# Side-chain swaps in a minibinder against a YbaB/EbfC family protein

The target is a YbaB/EbfC family nucleoid-associated protein from Sciscionella.

Target sequence: MPDHELDQKAARVLNRAEQANQKLIRRRAALDWAEKQSLAIEGTATSADGRIRATVDSTGLLTALELPVPLSTPPSALGPVITATVRRAAAQAREQVRATYTGLRNEGTIHALPGHLLPAPAVEETPQPARGTRRRPVESDPGEGPPESWLERRGW

Starting binder: QDDDDKELKSQKKEIKELRDEVKDLMKQAKNNPEKRKKFQKLVDKLKYYLKKNFGDDDEDEEEVD

All structures and binding effects described here are computed predictions, not measurements.

## Variant 1: D2S, E21K, L42F

Swapping in D2S, E21K and L42F leaves predicted binding about level with the starting design, which stays as the baseline. Originally, binder E21 in helix 1 rests against target V13, and L42 in helix 2 covers target A10, V13 and L14. The variant docks differently, and neither K21 nor F42 keeps a steady contact. Binder loop position 2 has no regular partner either way. Similar outcomes can therefore hide different arrangements.

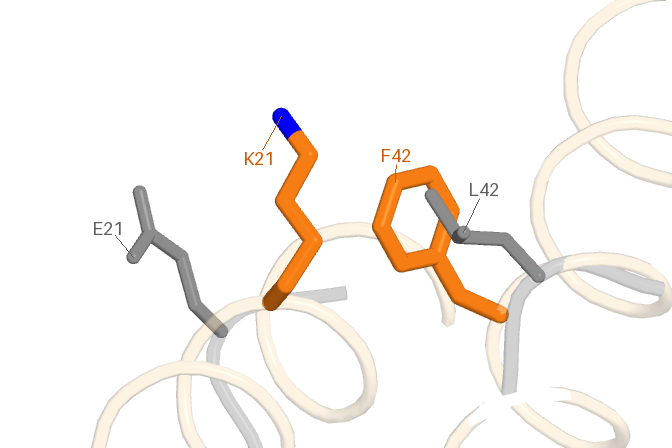
L42F and E21K, with the old binder laid onto the new pose, old side chains gray and new ones orange; target residues, blue in these close-ups, are too distant here to be drawn. Here and below, any dashes link polar atoms that lie close in one sampled model; only those that persist from model to model count as bonds in the text.

## Variant 2: L18E, E21H, F54M

With L18E, E21H and F54M, the design is a poorer predicted binder. Binder L18 in helix 1 lies across target V13, R16 and A17; glutamate forms a salt bridge with R16 but gives up A17. Binder H21 only grazes target V13 and R16, and M54 in helix 2 leaves target L24, where the phenylalanine sat. Binder E14 also loses its own bridge to target R16. Thinner hydrophobic packing is a plausible cost, though no single swap can be blamed.

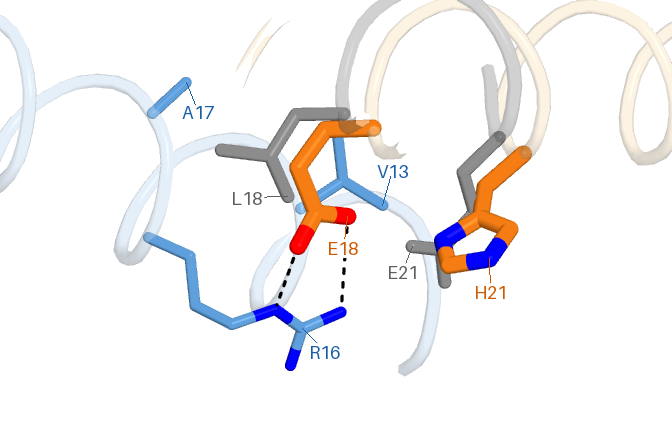
L18E and E21H beside target V13, R16 and A17.

## Variant 3: D3F

D3F alone makes little difference to predicted affinity and is not kept. The aspartate, in the binder's N-terminal loop, only skims the target around A112 and L113. Phenylalanine settles against target L31 and I110, suitable hydrophobic partners for a ring, but the binder adopts a different pose and the new packing brings no net gain.

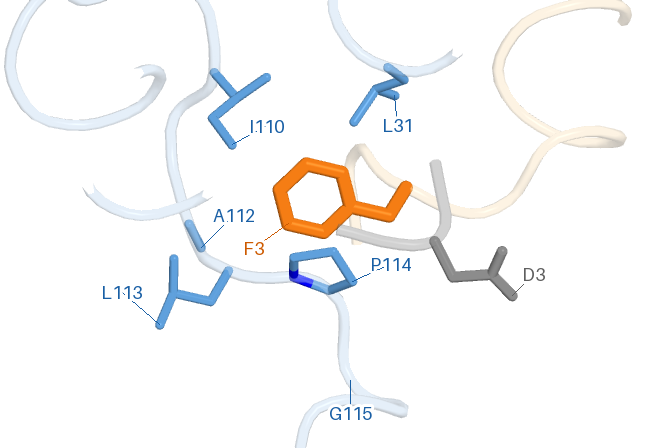
D3F with target L31, I110 and A112 to G115, the old binder superposed on the new pose.

## Variant 4: D2N, D3M, N53I

The combination of D2N, D3M and N53I is predicted to bind worse. Neither new loop residue holds on to the target. Binder N53, in helix 2, hydrogen-bonds to target N21 while leaning on L24, and isoleucine retains only the L24 contact. Other packing goes too, including binder I15 against target A20. The missing hydrogen bond may matter, but the loop swaps could also contribute.

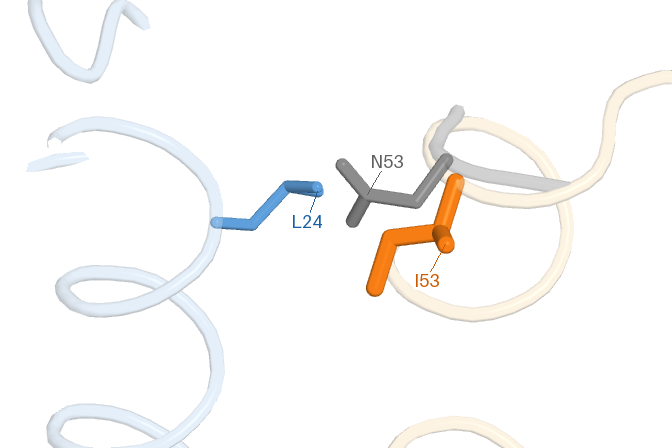
N53I next to target L24, with the old binder laid onto the new pose.

## Variant 5: D3F, L18A, F39Y

D3F, L18A and F39Y together come out ahead in the prediction and become the new baseline. The pose shifts, and binder F3 nestles among target L31, A112, L113 and P114. In helix 2, binder Y39 keeps the phenylalanine's contacts with target L6 and A10 and adds hydrogen bonds to D7 and to the backbone of L6 and D7, as its new hydroxyl would allow. Binder A18 gives up most of the leucine's packing, while nearby E21 gains a salt bridge to target R16.

Since D3F did not help alone, the gain seems to need at least one of the other swaps. Perhaps the smaller alanine lets the binder settle so that both ends engage.

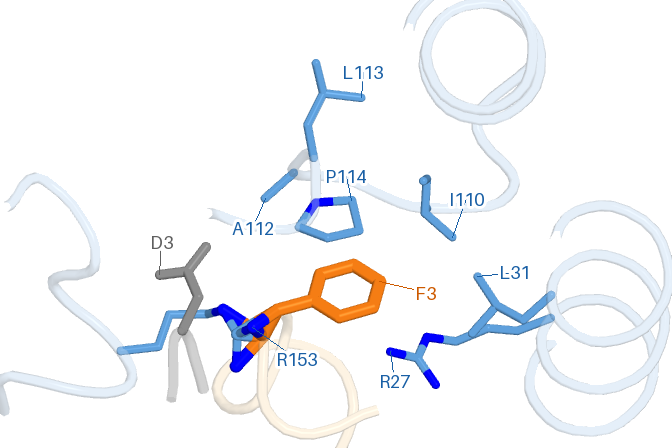
D3F among target residues including R27, L31, A112, L113 and P114, with the old binder overlaid on the new pose.

## Variant 6: Y49G

Predicted affinity decreases with Y49G. Binder Y49, in helix 2, lies against target E18 and N21 and hydrogen-bonds to E18. Glycine has no side chain to do either job, and the salt bridge from binder K45 to target E18 disappears as well. Lost coverage is the likely cause, possibly compounded by glycine's tendency to loosen helices.

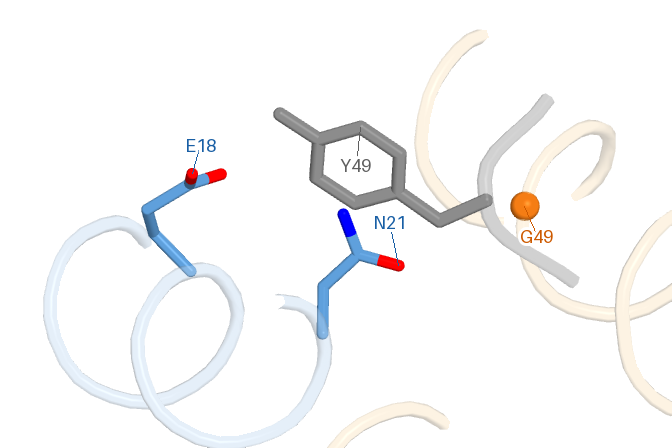
Y49G opposite target E18 and N21.

## Variant 7: F3M, E14Y, N53V

The modelled interface deteriorates sharply with F3M, E14Y and N53V. In a shifted pose, binder M3 still reaches target L31, L113 and P114, exchanging A112 for Y101. Binder Y14, in helix 1, touches target R16 but cannot supply the glutamate's salt bridge. Binder V53 stays on target L24 and makes a backbone hydrogen bond with R28, but loses the one to N21. Giving up well-matched polar partners may explain the drop, although the loss of the ring at binder position 3 cannot be separated from it.

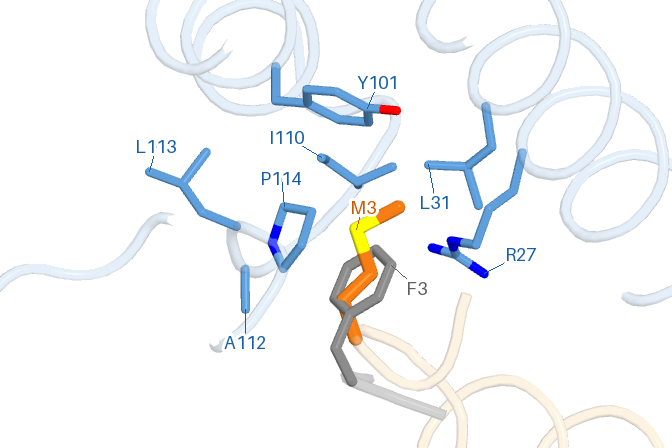
F3M surrounded by target residues including L31, Y101, A112, L113 and P114.

## Variant 8: E7N

E7N yields a better predicted binder and is carried forward into the baseline. Position 7, in the binder's first helix, sits against target H111 as either glutamate or asparagine. What changes is nearby: binder D4 now lies against target R27 and I110. A shorter, neutral side chain may let this very acidic stretch of the binder approach more closely, so the benefit looks indirect.

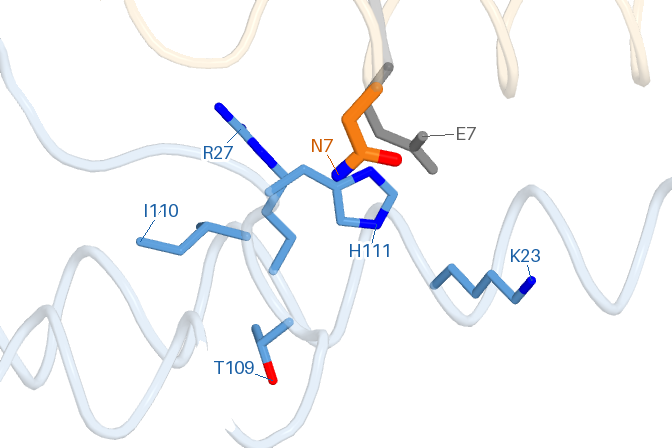
E7N with target K23, R27, T109, I110 and H111.

## Variant 9: N7H

N7H comes out behind in the prediction. The histidine keeps the contact with target H111 and adds a hydrogen bond to it, and binder D4 also gains packing against H111. These contacts do not explain the decline, a reminder that an extra hydrogen bond need not be a net benefit.

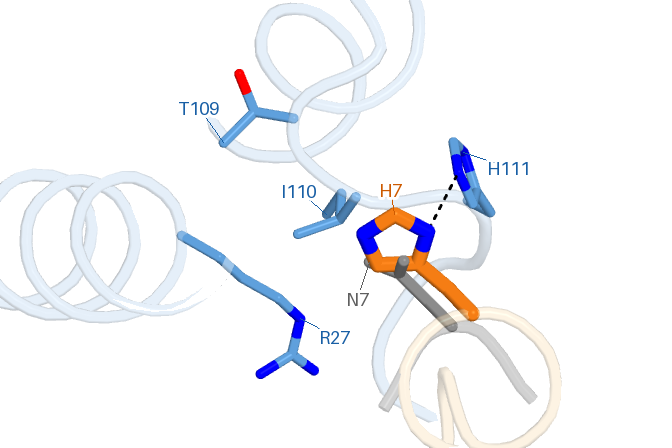
N7H near target R27, T109, I110 and H111.

## Variant 10: N53H

The prediction is essentially unchanged by N53H, so the baseline keeps its asparagine. Histidine reproduces both the hydrogen bond to target N21 and the packing against L24. That fits the idea that binder position 53 suits a side chain able to hydrogen-bond, which isoleucine and valine are not.

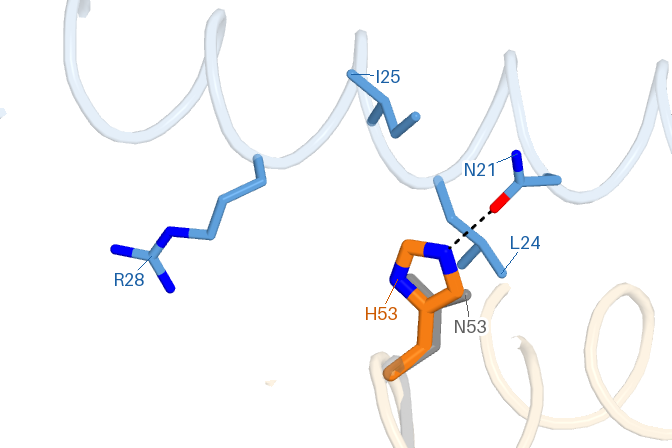
N53H facing target N21, L24, I25 and R28.

## Variant 11: E17S, Q28K, N53H

E17S, Q28K and N53H are together predicted to bind about as well as the baseline and are not retained. Binder position 17 is peripheral, with serine just brushing target R16. Farther along helix 1, K28 keeps the glutamine's contact with target L6 but puts a positive charge near target K9. Binder H53 behaves as before, and D2 gains a salt bridge to target R27. These effects may be small or may cancel.

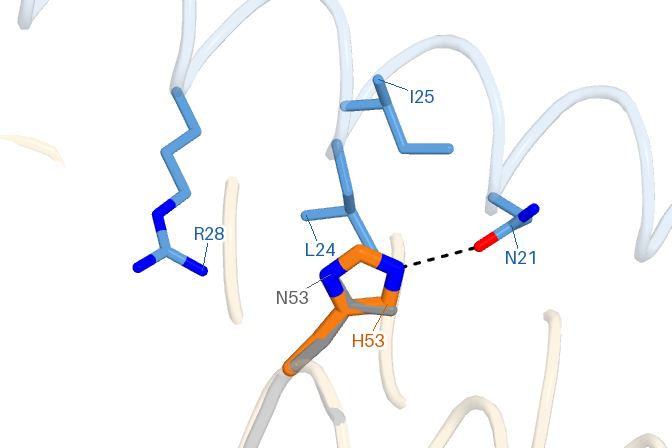
N53H in this combination, with target N21, L24, I25 and R28.

## Variant 12: E14D, I15A, F54L

Predicted affinity holds steady with E14D, I15A and F54L, and the baseline stands. Binder D14 preserves the salt bridge to target R16. The smaller A15 and L54 scarcely reach target A20 and L24, where their predecessors rested, and binder Y39 loses its hydrogen bonds to the target backbone. New contacts may compensate: binder F3 meets target Y101, Q11 meets target K23, and E17 pairs with target R16.

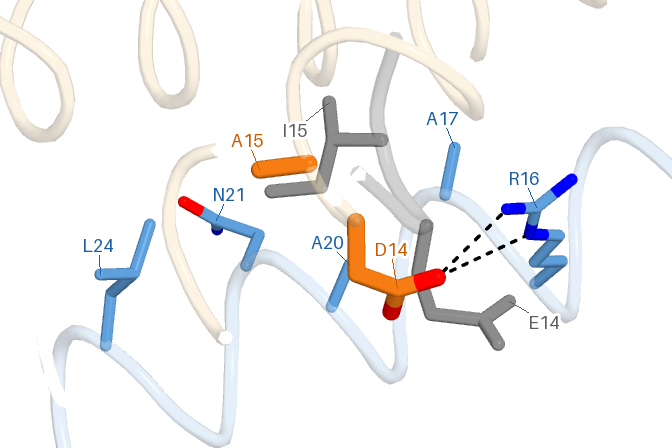
I15A and E14D alongside target R16, A17, A20, N21 and L24.

## Variant 13: Q28K, Y49M, N53H

Combining Q28K, Y49M and N53H gives a tie in the prediction, so none is adopted. Binder K28 again touches target L6 near the like-charged K9, and H53 keeps the asparagine's contacts while reaching target I25. Binder M49 loses the tyrosine's hydrogen bond but spreads over target A17, E18 and N21, so that surface stays covered.

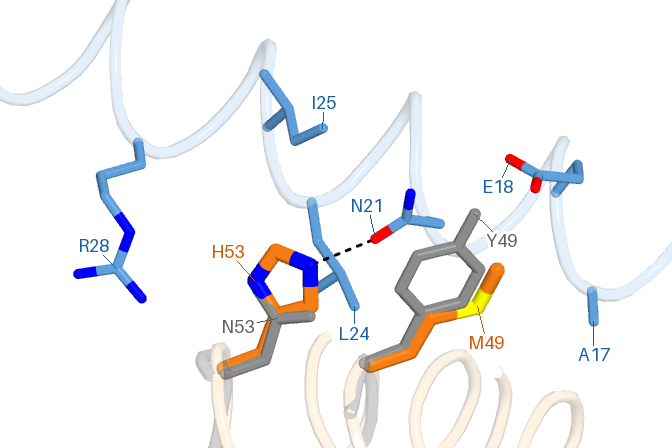
N53H and Y49M with target A17, E18, N21, L24, I25 and R28.

## Variant 14: E63D

E63D has no appreciable effect on predicted binding and is left out. The position lies in the binder's third helix, and neither acid has a lasting contact with the target, so a conservative swap has little to act on.

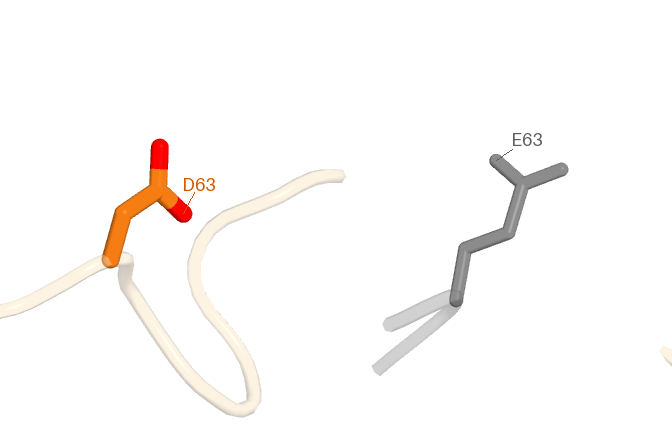
E63D, with the old binder laid onto the new pose and no target residue near enough to draw.

## Variant 15: Y49M

By itself, Y49M is predicted to bind much like the baseline, which keeps tyrosine. Methionine lies over target A17, E18 and N21 without the hydrogen bond to E18. Set beside the decline with glycine, this suggests that binder position 49 contributes mainly through side-chain bulk, and that the hydroxyl is dispensable.

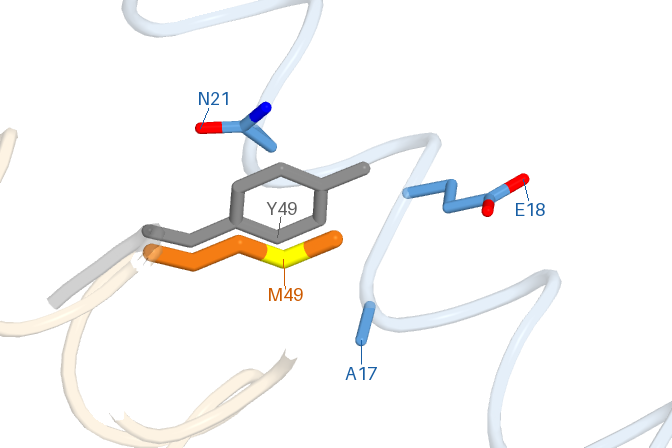
Y49M against target A17, E18 and N21.

## Variant 16: L46K

L46K makes a poorer predicted binder. In the baseline, this helix 2 leucine has only glancing contact with target L14 and A17. Lysine reaches target A17 and E18, but binder K38 loses its salt bridge to target D7, and Y39 its hydrogen bond to that residue's backbone. A charge beside this largely hydrophobic patch may be costly to shield from water, or may disturb how the helix sits.

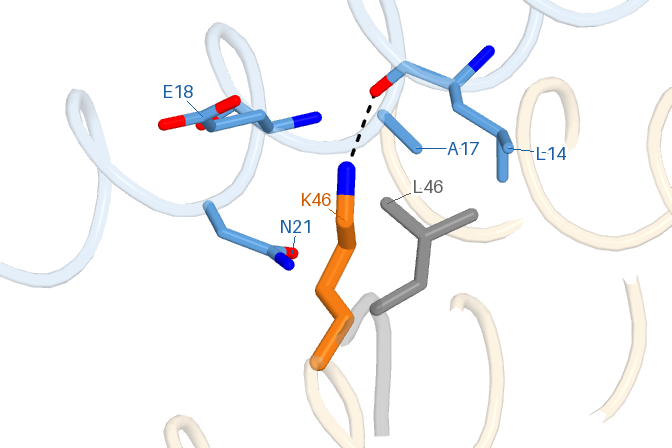
L46K with target L14, A17, E18 and N21, the old binder superposed on the new pose.

## Variant 17: F3Y, A18K, A29P

With F3Y, A18K and A29P, the modelled interface deteriorates. The binder takes a different pose in which none of the new residues steadily engages the target. The packing of binder F3 against target L31 and A112 to P114 is gone, as are the light touches of binder A18 on target V13 and A17 and of binder A29 on target L6. Each swap is suspect: tyrosine and lysine bring polar groups to hydrophobic surfaces, and proline could distort helix 1.

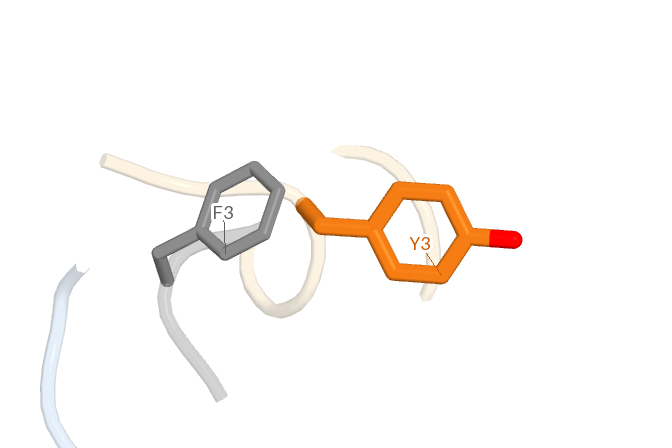
F3Y, with the old binder overlaid on the new pose and no target residue within drawing range.

## Variant 18: Y39M

Y39M leaves predicted affinity about where it was, and the baseline is retained. Methionine keeps the contact with target L6 but loses A10 and the tyrosine's hydrogen bonds, and binder K38 no longer pairs with target D7. The contacts do not show why this costs so little, and the result cautions against crediting the gain in variant 5 to the tyrosine hydroxyl alone.

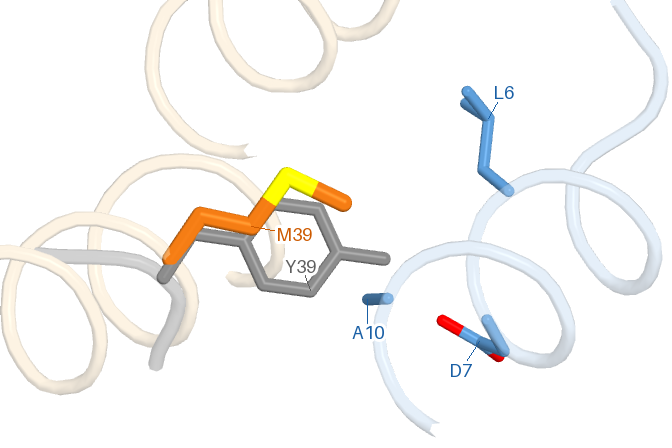
Y39M beside target L6, D7 and A10.

## The final design and what the predictions favor

The best design is variant 8, which carries D3F, E7N, L18A and F39Y. It is predicted to bind better than the start, and its interface is modelled with confidence.

Final binder: QDFDDKNLKSQKKEIKEARDEVKDLMKQAKNNPEKRKKYQKLVDKLKYYLKKNFGDDDEDEEEVD

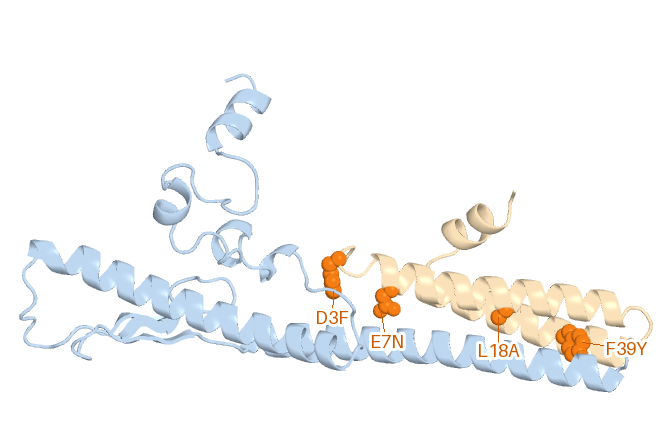
The whole final complex, with the target pale blue, the binder pale orange and side chains that differ from the start shown as orange spheres.

The predictions favor two binder helices lying along the target's N-terminal helix and covering its hydrophobic face. Binder L25 and Y39 meet target A10, Q11 and I15 meet target A20, and F54 meets target L24. Complementary charges line this strip, with binder E14 and E21 at target R16, K35 and K38 at target D7, and K45 at target E18.

Near the binder's N-terminus, the favored arrangement has phenylalanine at position 3, against target L31 and A112 to P114, although its introduction helps only alongside L18A and F39Y. Asparagine at binder position 7, beside target H111, is the one gain traced to a single swap, and it outperforms both glutamate and histidine.

Elsewhere on the binder, the kind of side chain seems to count more than its identity. Positions 39 and 49 accept tyrosine or methionine, position 14 appears to accept either acid, and position 53 takes asparagine or histidine, each hydrogen-bonding to target N21.

The predictions disfavor glycine at binder position 49, lysine at 46 and histidine at 7. Charged residues at 18, isoleucine or valine at 53, methionine or tyrosine at 3, tyrosine at 14 and proline at 29 also deserve caution, though each appears only in combination with other swaps.